# Side-chain substitutions at the interface of a minibinder with YdaF

The surface covered by the binder on the putative ribosomal N-acetyltransferase YdaF consisted of a stretch of β-strands, bordered by loops and part of a helix. An 81-residue minibinder lay across it, making contact through its third and fourth helices. All structures and binding effects described here were computed by a predictive model, and none was measured.

Target sequence: MSIHATPADAMRPTLLGNSVELHPLERHHAQALVAAAADGELWNLKVTVVPNADTVDAYIDRALKGRDEGTVIPFVIVSTATGKVVGHTRFWKVDRANRKLEIGHTWVSASAQRSGINTEAKSLLLTYAFETMQCVRVQFTTDELNEKSRAAILRIGAKQEGIVRHERIMPDGRKRNSVRFSIIDDEWPDVKAALSERLARGVAG

Starting binder sequence: SLVASLTPEERARLERLARRASPELREELEEMIREAARAEDPLVALISMLFRLRQGGEPSEEDREILFEYRKVVRDAYARR

Folding the sequences together gives this model.
Amino acid sequence: MSIHATPADAMRPTLLGNSVELHPLERHHAQALVAAAADGELWNLKVTVVPNADTVDAYIDRALKGRDEGTVIPFVIVSTATGKVVGHTRFWKVDRANRKLEIGHTWVSASAQRSGINTEAKSLLLTYAFETMQCVRVQFTTDELNEKSRAAILRIGAKQEGIVRHERIMPDGRKRNSVRFSIIDDEWPDVKAALSERLARGVAG
Amino acid sequence: SLVASLTPEERARLERLARRASPELREELEEMIREAARAEDPLVALISMLFRLRQGGEPSEEDREILFEYRKVVRDAYARR
Repeated sequence: MSIHATPADAMRPTLLGNSVELHPLERHHAQALVAAAADGELWNLKVTVVPNADTVDAYIDRALKGRDEGTVIPFVIVSTATGKVVGHTRFWKVDRANRKLEIGHTWVSASAQRSGINTEAKSLLLTYAFETMQCVRVQFTTDELNEKSRAAILRIGAKQEGIVRHERIMPDGRKRNSVRFSIIDDEWPDVKAALSERLARGVAG
Repeated sequence: SLVASLTPEERARLERLARRASPELREELEEMIREAARAEDPLVALISMLFRLRQGGEPSEEDREILFEYRKVVRDAYARR
């Protein structure tokens, strides 16, 4: 599988996989994102912020402002089987001086969660970050209570670095502890090999 | 180049699909081909532009089917690499 980005805009790469495509987020994706989030009414989740019809414009505005500032590279997740937007993910906290970033703000339509789309999306993002952007560190941060996200990050091969106590206050007032994970450049070749094997075996069906 | 990235059979299939398209869609597809031919990676550029086209207005049912098949030909060519 080859991963390519257009040379026209380093803040708008397109990453192509077998079951998933990551296209630059644009404002006209608002309706498609709402439709994707409606699959499972994901805006009702307590541990993940997912937009709905009322919040999607502001959600996109913040992401695109981050892109204009050079700190966020936001994507829509597209299923190759249907050609439909099935979610969102992004690079953020992009720090080119220290060659590091975070992968996050990831959500996938409920019906697409049973496929290998999320795993392949992470593979594409990690490959781009380490091999094209020459990152030395990629991190993930998720709610301590988000057992699903924590398990998925560990399965990718990331190492837990610790718990950031009371990292943020959630909309319902809960003081959130966040778990921080990372992969470093020394580890990437082994992580890539393991992910490639998983994708060939476990998620191709 | 885009020509080098597609087999003669793939090129012929894309041409047949474009001829079936409405005049408006055909013009869009032709412009995409010219633009993609100038890109560093023509197939990635074409896939990206096809996705953006699909996000636009409401094409006729026939144009929608043509776009879907057109995209499949380009995706299959990309996968062959």

The target's strands presented the nonpolar L16, V76 and V78 among the polar T14, E21 and H23. Its helix contributed H28, H29 and A32, and its loops contributed G17, N18 and the segment from T80 to V85.

On helix 3 of the starting binder, V44 and I47 rested on the target's L16, and S48 hydrogen-bonded to T14. The binder's F51 lay among H23, H29, V76, V78 and V85, while R54 bonded to the backbone of T82 and G83 and Q55 touched H28. On helix 4, R71 and R75 formed salt bridges with the target's E21, and Y78 leaned on L16.

Each candidate was made from, and compared with, the best design up to that point, called the baseline. Substitutions always refer to binder residues.

## The strand surface and its margins

The first candidate combined V44A and R71Y. Basically, the pair pushed predicted binding far downward. The binder's V44 had covered the target's T14 and L16, and R71 had paired with E21, but the model could not place the altered binder with confidence. Alanine offers less nonpolar surface than valine, and tyrosine cannot supply a positive charge to a glutamate. Either loss could have been responsible, and the starting design remained the baseline.

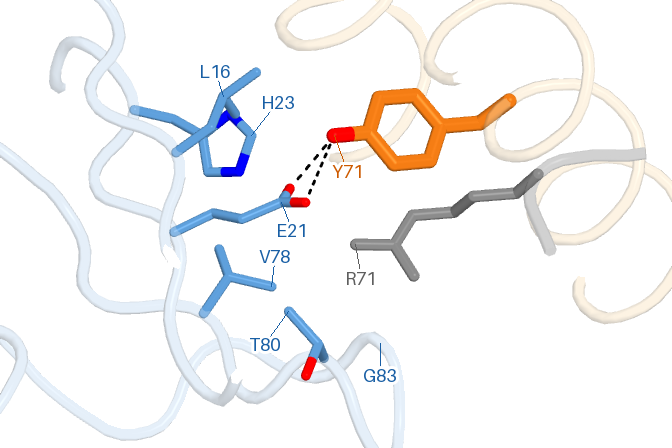
Close-up of R71Y near the target's E21, H23 and V78, with the old side chain in gray, the new one in orange and target residues in blue. Only one of the repeated predictions is pictured each time, with dashes for its possible hydrogen bonds; a bond that most other predictions lack is treated as absent in the text.

Following F51L, the binder–target complex showed severely impaired binding in the prediction. The phenylalanine on helix 3 had occupied the patch formed by the target's H23, H29, V76, V78 and V85, whereas with leucine no reliable binding arrangement emerged. Leucine is also hydrophobic, so the result suggested that this patch called for the size or flat shape of an aromatic ring, which can lie against both histidines and valines. F51 was retained.

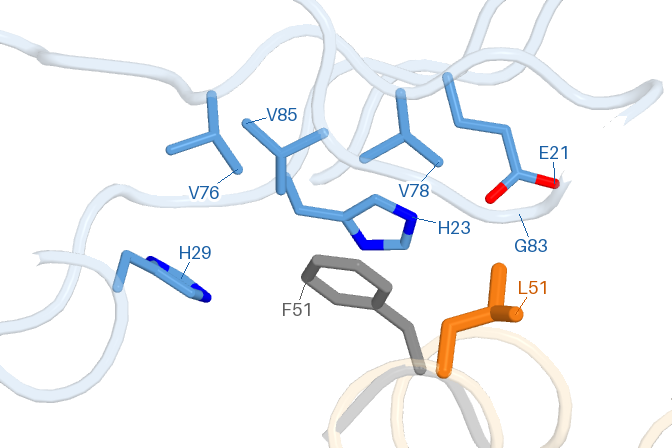
F51L laid onto the earlier design's pose, beside the target's H23, H29, V76, V78 and V85.

Against the target, E40R made for a much worse predicted binder. E40, in the binder's loop before helix 3, had no consistent contact with the target, yet the arginine variant could not be docked convincingly. The contacts did not explain this result. Reversing the charge may have disturbed the binder's own loop, but that remained conjecture, and the substitution was dropped.

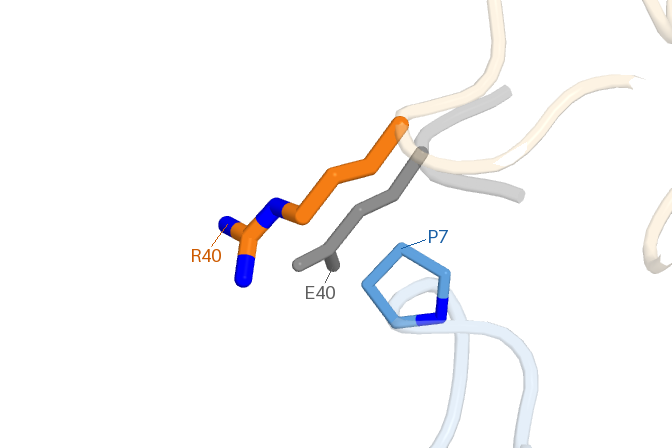
E40R laid onto the earlier design's pose, with the target's P7.

Together, F68I and R71V, both on helix 4, pushed computed binding sharply downward. F68 had only grazed the target's A81, R71 had held its salt bridge to E21, and without them the binder's position became uncertain. As in the first candidate, position 71 had lost its charge. The pair also placed β-branched residues, which are less comfortable in helices, one turn apart. These effects could not be separated, and neither substitution was kept.

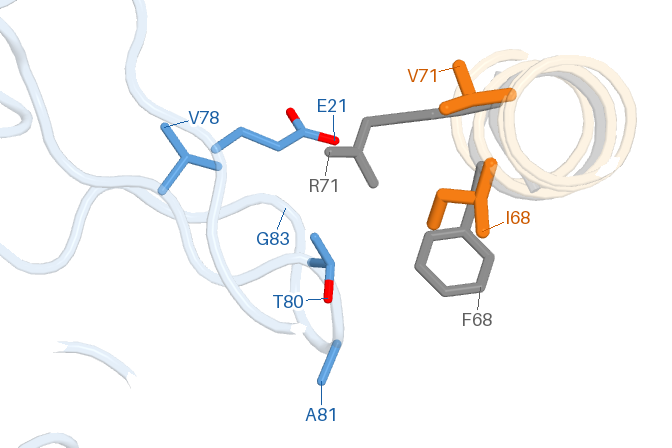
F68I and R71V laid onto the earlier design's pose, near the target's E21, V78, T80 and A81.

## Helix 3 at T14 and the rim around G83

Following S48Q, the complex showed improved binding in the model. The binder's serine had hydrogen-bonded to the target's T14, and glutamine kept a hydrogen bond while also lying against that residue. Threonine carries both a hydroxyl and a methyl group, so a longer side chain with a polar tip and a short hydrocarbon stem plausibly matched it more fully. This candidate became the baseline.

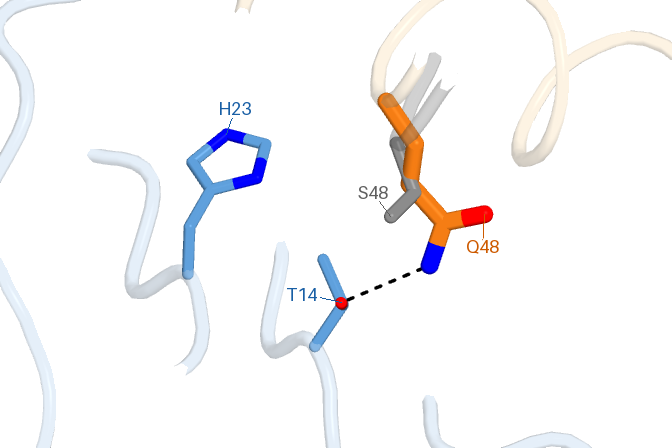
S48Q beside the target's T14 and H23.

Against the target, the combination of Q55H and R71K made for a better predicted binder. In the baseline, the binder's Q55 had rested on the target's H29, and histidine instead formed a hydrogen bond to the backbone of G83. Lysine at position 71 preserved the salt bridge to E21 but gave up the arginine's contacts with T80 and G83.

Meanwhile the binder's unchanged F68 settled against the target's A81, T82 and G83, perhaps because the slimmer lysine left it room. The gain could not be assigned to either substitution, although it showed that lysine was an acceptable partner for E21. Both were carried into the new baseline.

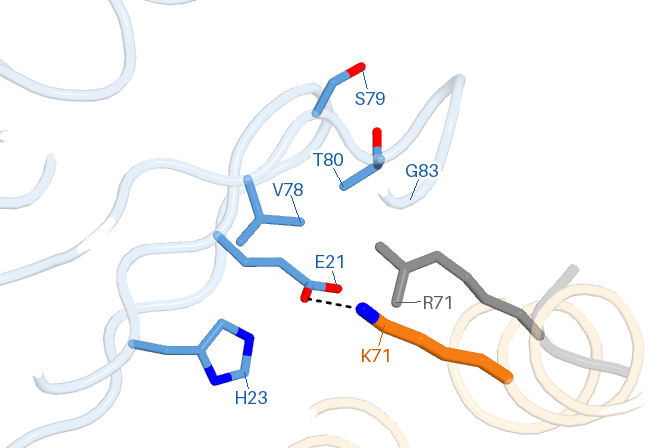
R71K among the target's E21, H23, V78, T80 and G83.

Basically, H55Y pushed predicted binding strongly upward. The histidine's bond to the G83 backbone disappeared, and tyrosine lay against the target's H29, A32 and V85 while hydrogen-bonding to the backbone of V85. Its larger ring and terminal hydroxyl appeared well suited to a rim offering both nonpolar surface and exposed backbone, and it extended the area covered by the neighbouring F51. The binder's R54 lost its hydrogen bond and packing with G83, which suggested that those contacts were dispensable in this setting. Y55 entered the baseline alongside Q48 and K71.

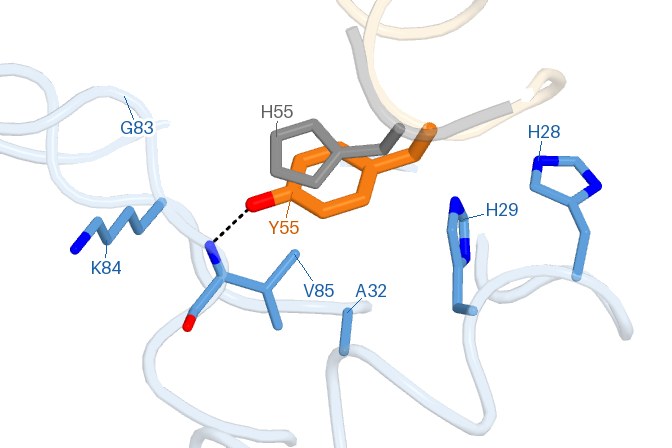
H55Y with the target's H29, A32, G83 and V85.

## Paired positions across helices 3 and 4

Following Q48T and Y78N, the modelled complex showed greatly impaired binding. The binder's Q48 had bonded to and covered the target's T14, Y78 had lain on L16, and the variant adopted no dependable orientation. Threonine has less reach than glutamine, and asparagine is a small, polar replacement for a ring that had shielded a leucine. Since the short serine had been workable at position 48 in the starting design, the loss of Y78 was a reasonable suspect, but it was not isolated. The baseline stood.

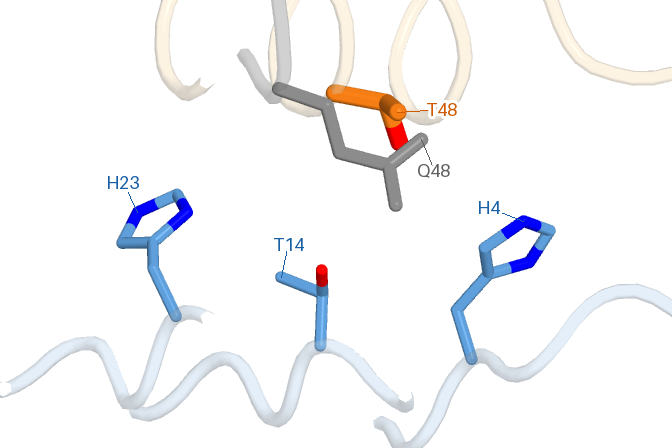
Q48T laid onto the earlier design's pose, near the target's H4, T14 and H23.

Against the target, V44A with F68A made for a far worse binder in the prediction. The binder's V44 had touched the target's L16, and F68 had covered A81, T82 and G83. With both trimmed to a methyl group, the model found no convincing complex. Nonpolar surface had been removed from two separate parts of the interface, which probably left both poorly filled. V44A had now appeared in two unfavourable candidates but never alone, so its own cost remained unknown. Both substitutions were discarded.

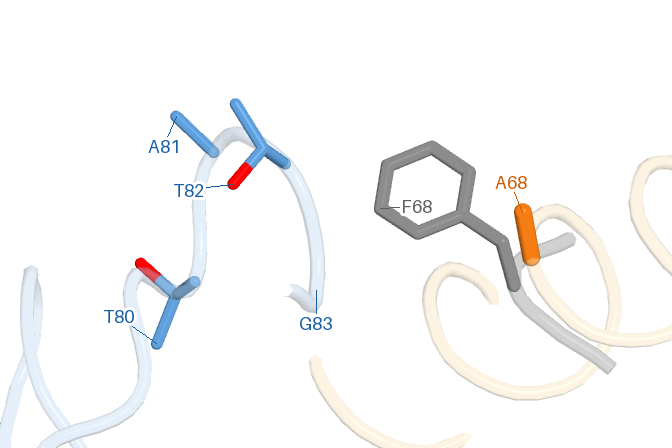
F68A laid onto the earlier design's pose, beside the target's T80, A81, T82 and G83.

The pairing of F51E and Y78K pushed expected binding steeply downward. It replaced the binder's ring in the target's histidine and valine patch, and its ring on L16, with charged side chains, and no trustworthy placement remained. Burying a charge against valine or leucine means stripping away its water with little in return. This agreed with the earlier sensitivity of position 51, although the share due to Y78K could not be determined. Both aromatic residues stayed.

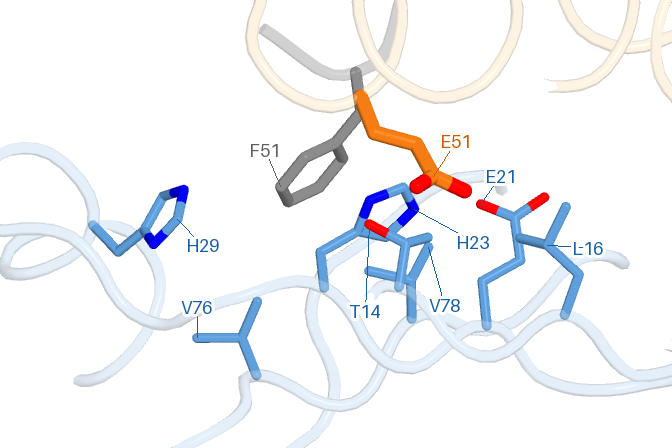
F51E laid onto the earlier design's pose, among the target's E21, H23, H29, V76 and V78.

## Helix 4 at E21 and the T80 loop

Following K71L, the complex showed heavily impaired binding in the computation. The binder's lysine had formed a salt bridge with the target's E21, and the leucine variant could not be positioned reliably. This time position 71 had changed alone. Arginine and lysine had both supported a complex, whereas every candidate with tyrosine, valine or leucine there had not. The simplest inference was that a positive charge was needed, and that the nearby R75 could not compensate for its absence. K71 was kept.

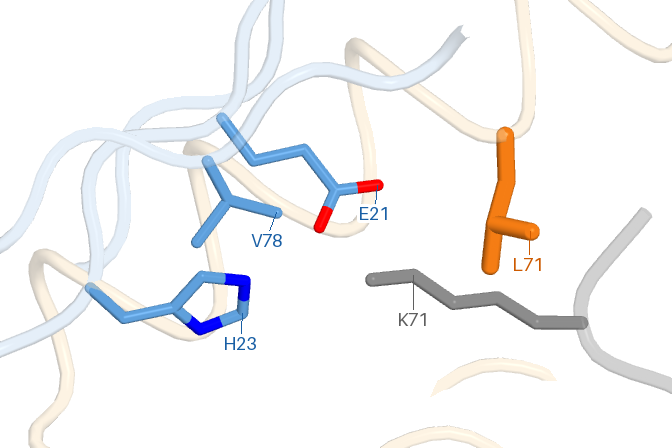
K71L laid onto the earlier design's pose, with the target's E21, H23 and V78.

Against the target, F68Q made for a considerably worse predicted binder. The phenylalanine had spread over the target's A81, T82 and G83, but glutamine made no lasting contact. The binder's V44 also lost touch with L16, as did R75 with T80, so the effect reached beyond the substituted site. A broad ring can lie flat on a loop of small residues and may have steadied the whole binder in a way that a flexible amide could not. That reading was also consistent with the candidates containing F68I and F68A, and F68 remained in the baseline.

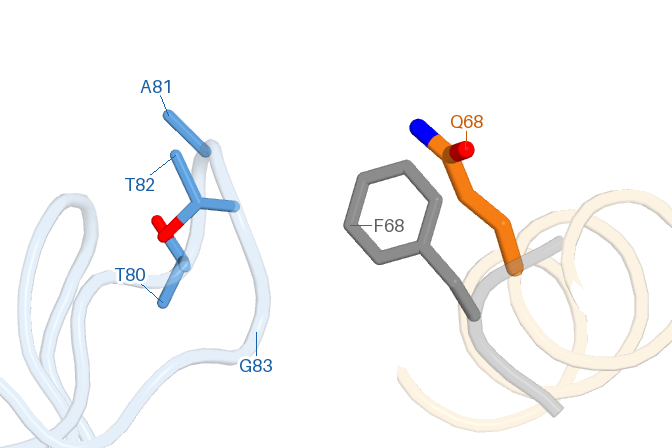
F68Q beside the target's T80, A81, T82 and G83.

## The L16 contact and the loop before helix 3

Basically, I47H pushed modelled binding a long way downward. The binder's isoleucine had sat against the target's L16, alongside V44 and Y78, and with histidine the model no longer settled on a credible complex. A rigid, polar imidazole was probably a poor match for this aliphatic contact. The substitution was not adopted.

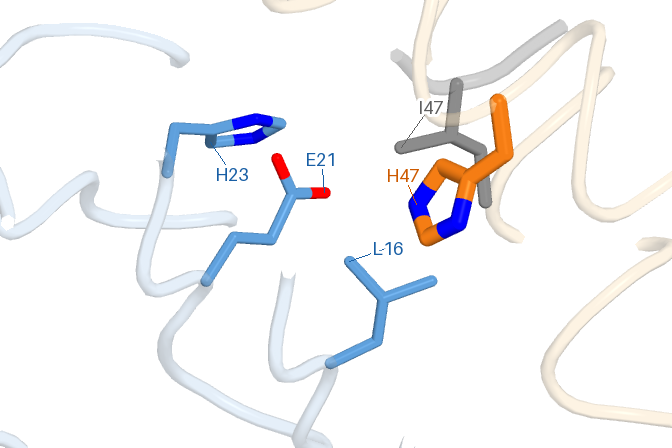
I47H laid onto the earlier design's pose, near the target's L16, E21 and H23.

Following I47T and Q48S, the complex showed much weaker predicted binding, and the binder took up a different pose. Where I47 had touched the target's L16, threonine touched both T14 and L16. Serine exchanged the glutamine's contacts for packing against P13 and a hydrogen bond to the T14 backbone. These new contacts belonged to a rearranged interface and did not signal a better fit. Q48S reversed an earlier gain and I47T made the partner of L16 smaller and more polar, so both may have contributed. The baseline was unchanged.

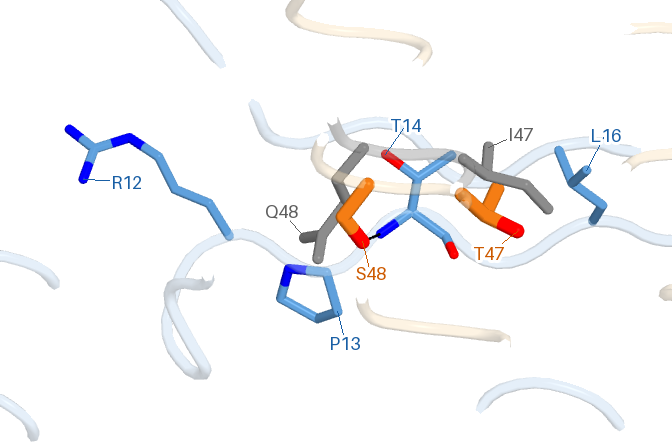
I47T and Q48S with the target's R12, P13, T14 and L16, with the old binder laid onto the new pose.

Against the target, D41A made for a far poorer binder in the model. Like its neighbour E40, the binder's D41 had no persistent contact with the target, yet replacing it left the complex without a well-defined arrangement. Again the contacts offered no explanation. An aspartate just before a helix often caps it, so D41 may have helped to organise the start of helix 3, though this was not demonstrated. D41 was retained.

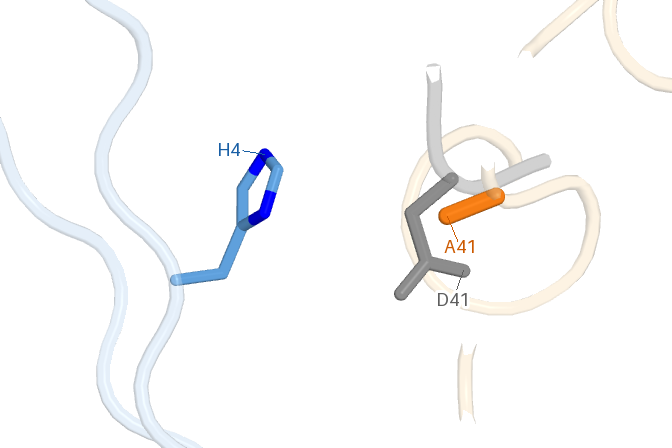
D41A laid onto the earlier design's pose, with the target's H4.

## The resulting interface

The best design overall was the baseline established by H55Y, which differed from the start by S48Q, Q55Y and R71K. Its interface was modelled with confidence, and its predicted binding was far better than that of the starting design.

Final binder sequence: SLVASLTPEERARLERLARRASPELREELEEMIREAARAEDPLVALIQMLFRLRYGGEPSEEDREILFEYKKVVRDAYARR

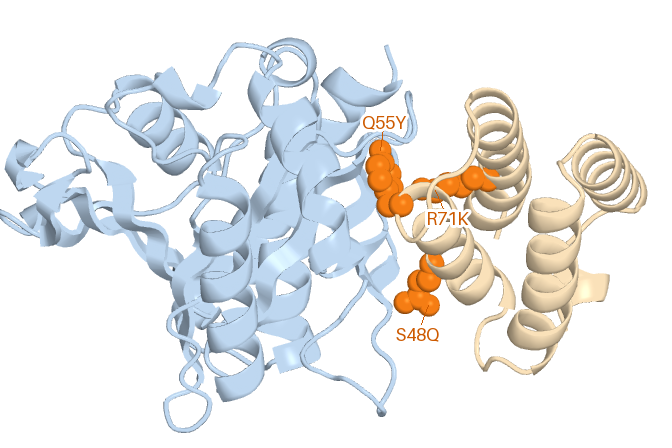
The whole final complex, with the target in pale blue, the binder in pale orange and the side chains that differ from the start as orange spheres.

The predictions favoured a binder that covered this surface with aromatic rings: phenylalanine at position 51 in the target's histidine and valine patch, tyrosine at 55 against H29, A32 and V85, and phenylalanine at 68 over the loop from A81 to G83. They favoured hydrophobic cover for the target's L16 from V44, I47 and Y78, although only position 47 was tested alone. The preferred polar contacts were a glutamine at 48, long enough both to bond to T14 and to lie against it, and a positive charge at 71 facing E21. That glutamate was also engaged by the binder's R75, which bonded to the G17 backbone and was never varied.

The changes to avoid, according to the same predictions, were shrinking the rings at 51 and 68, placing polar or charged groups against the target's nonpolar patches, and neutralising position 71. The results also favoured keeping the binder's acidic E40 and D41, even though neither made a steady contact with the target.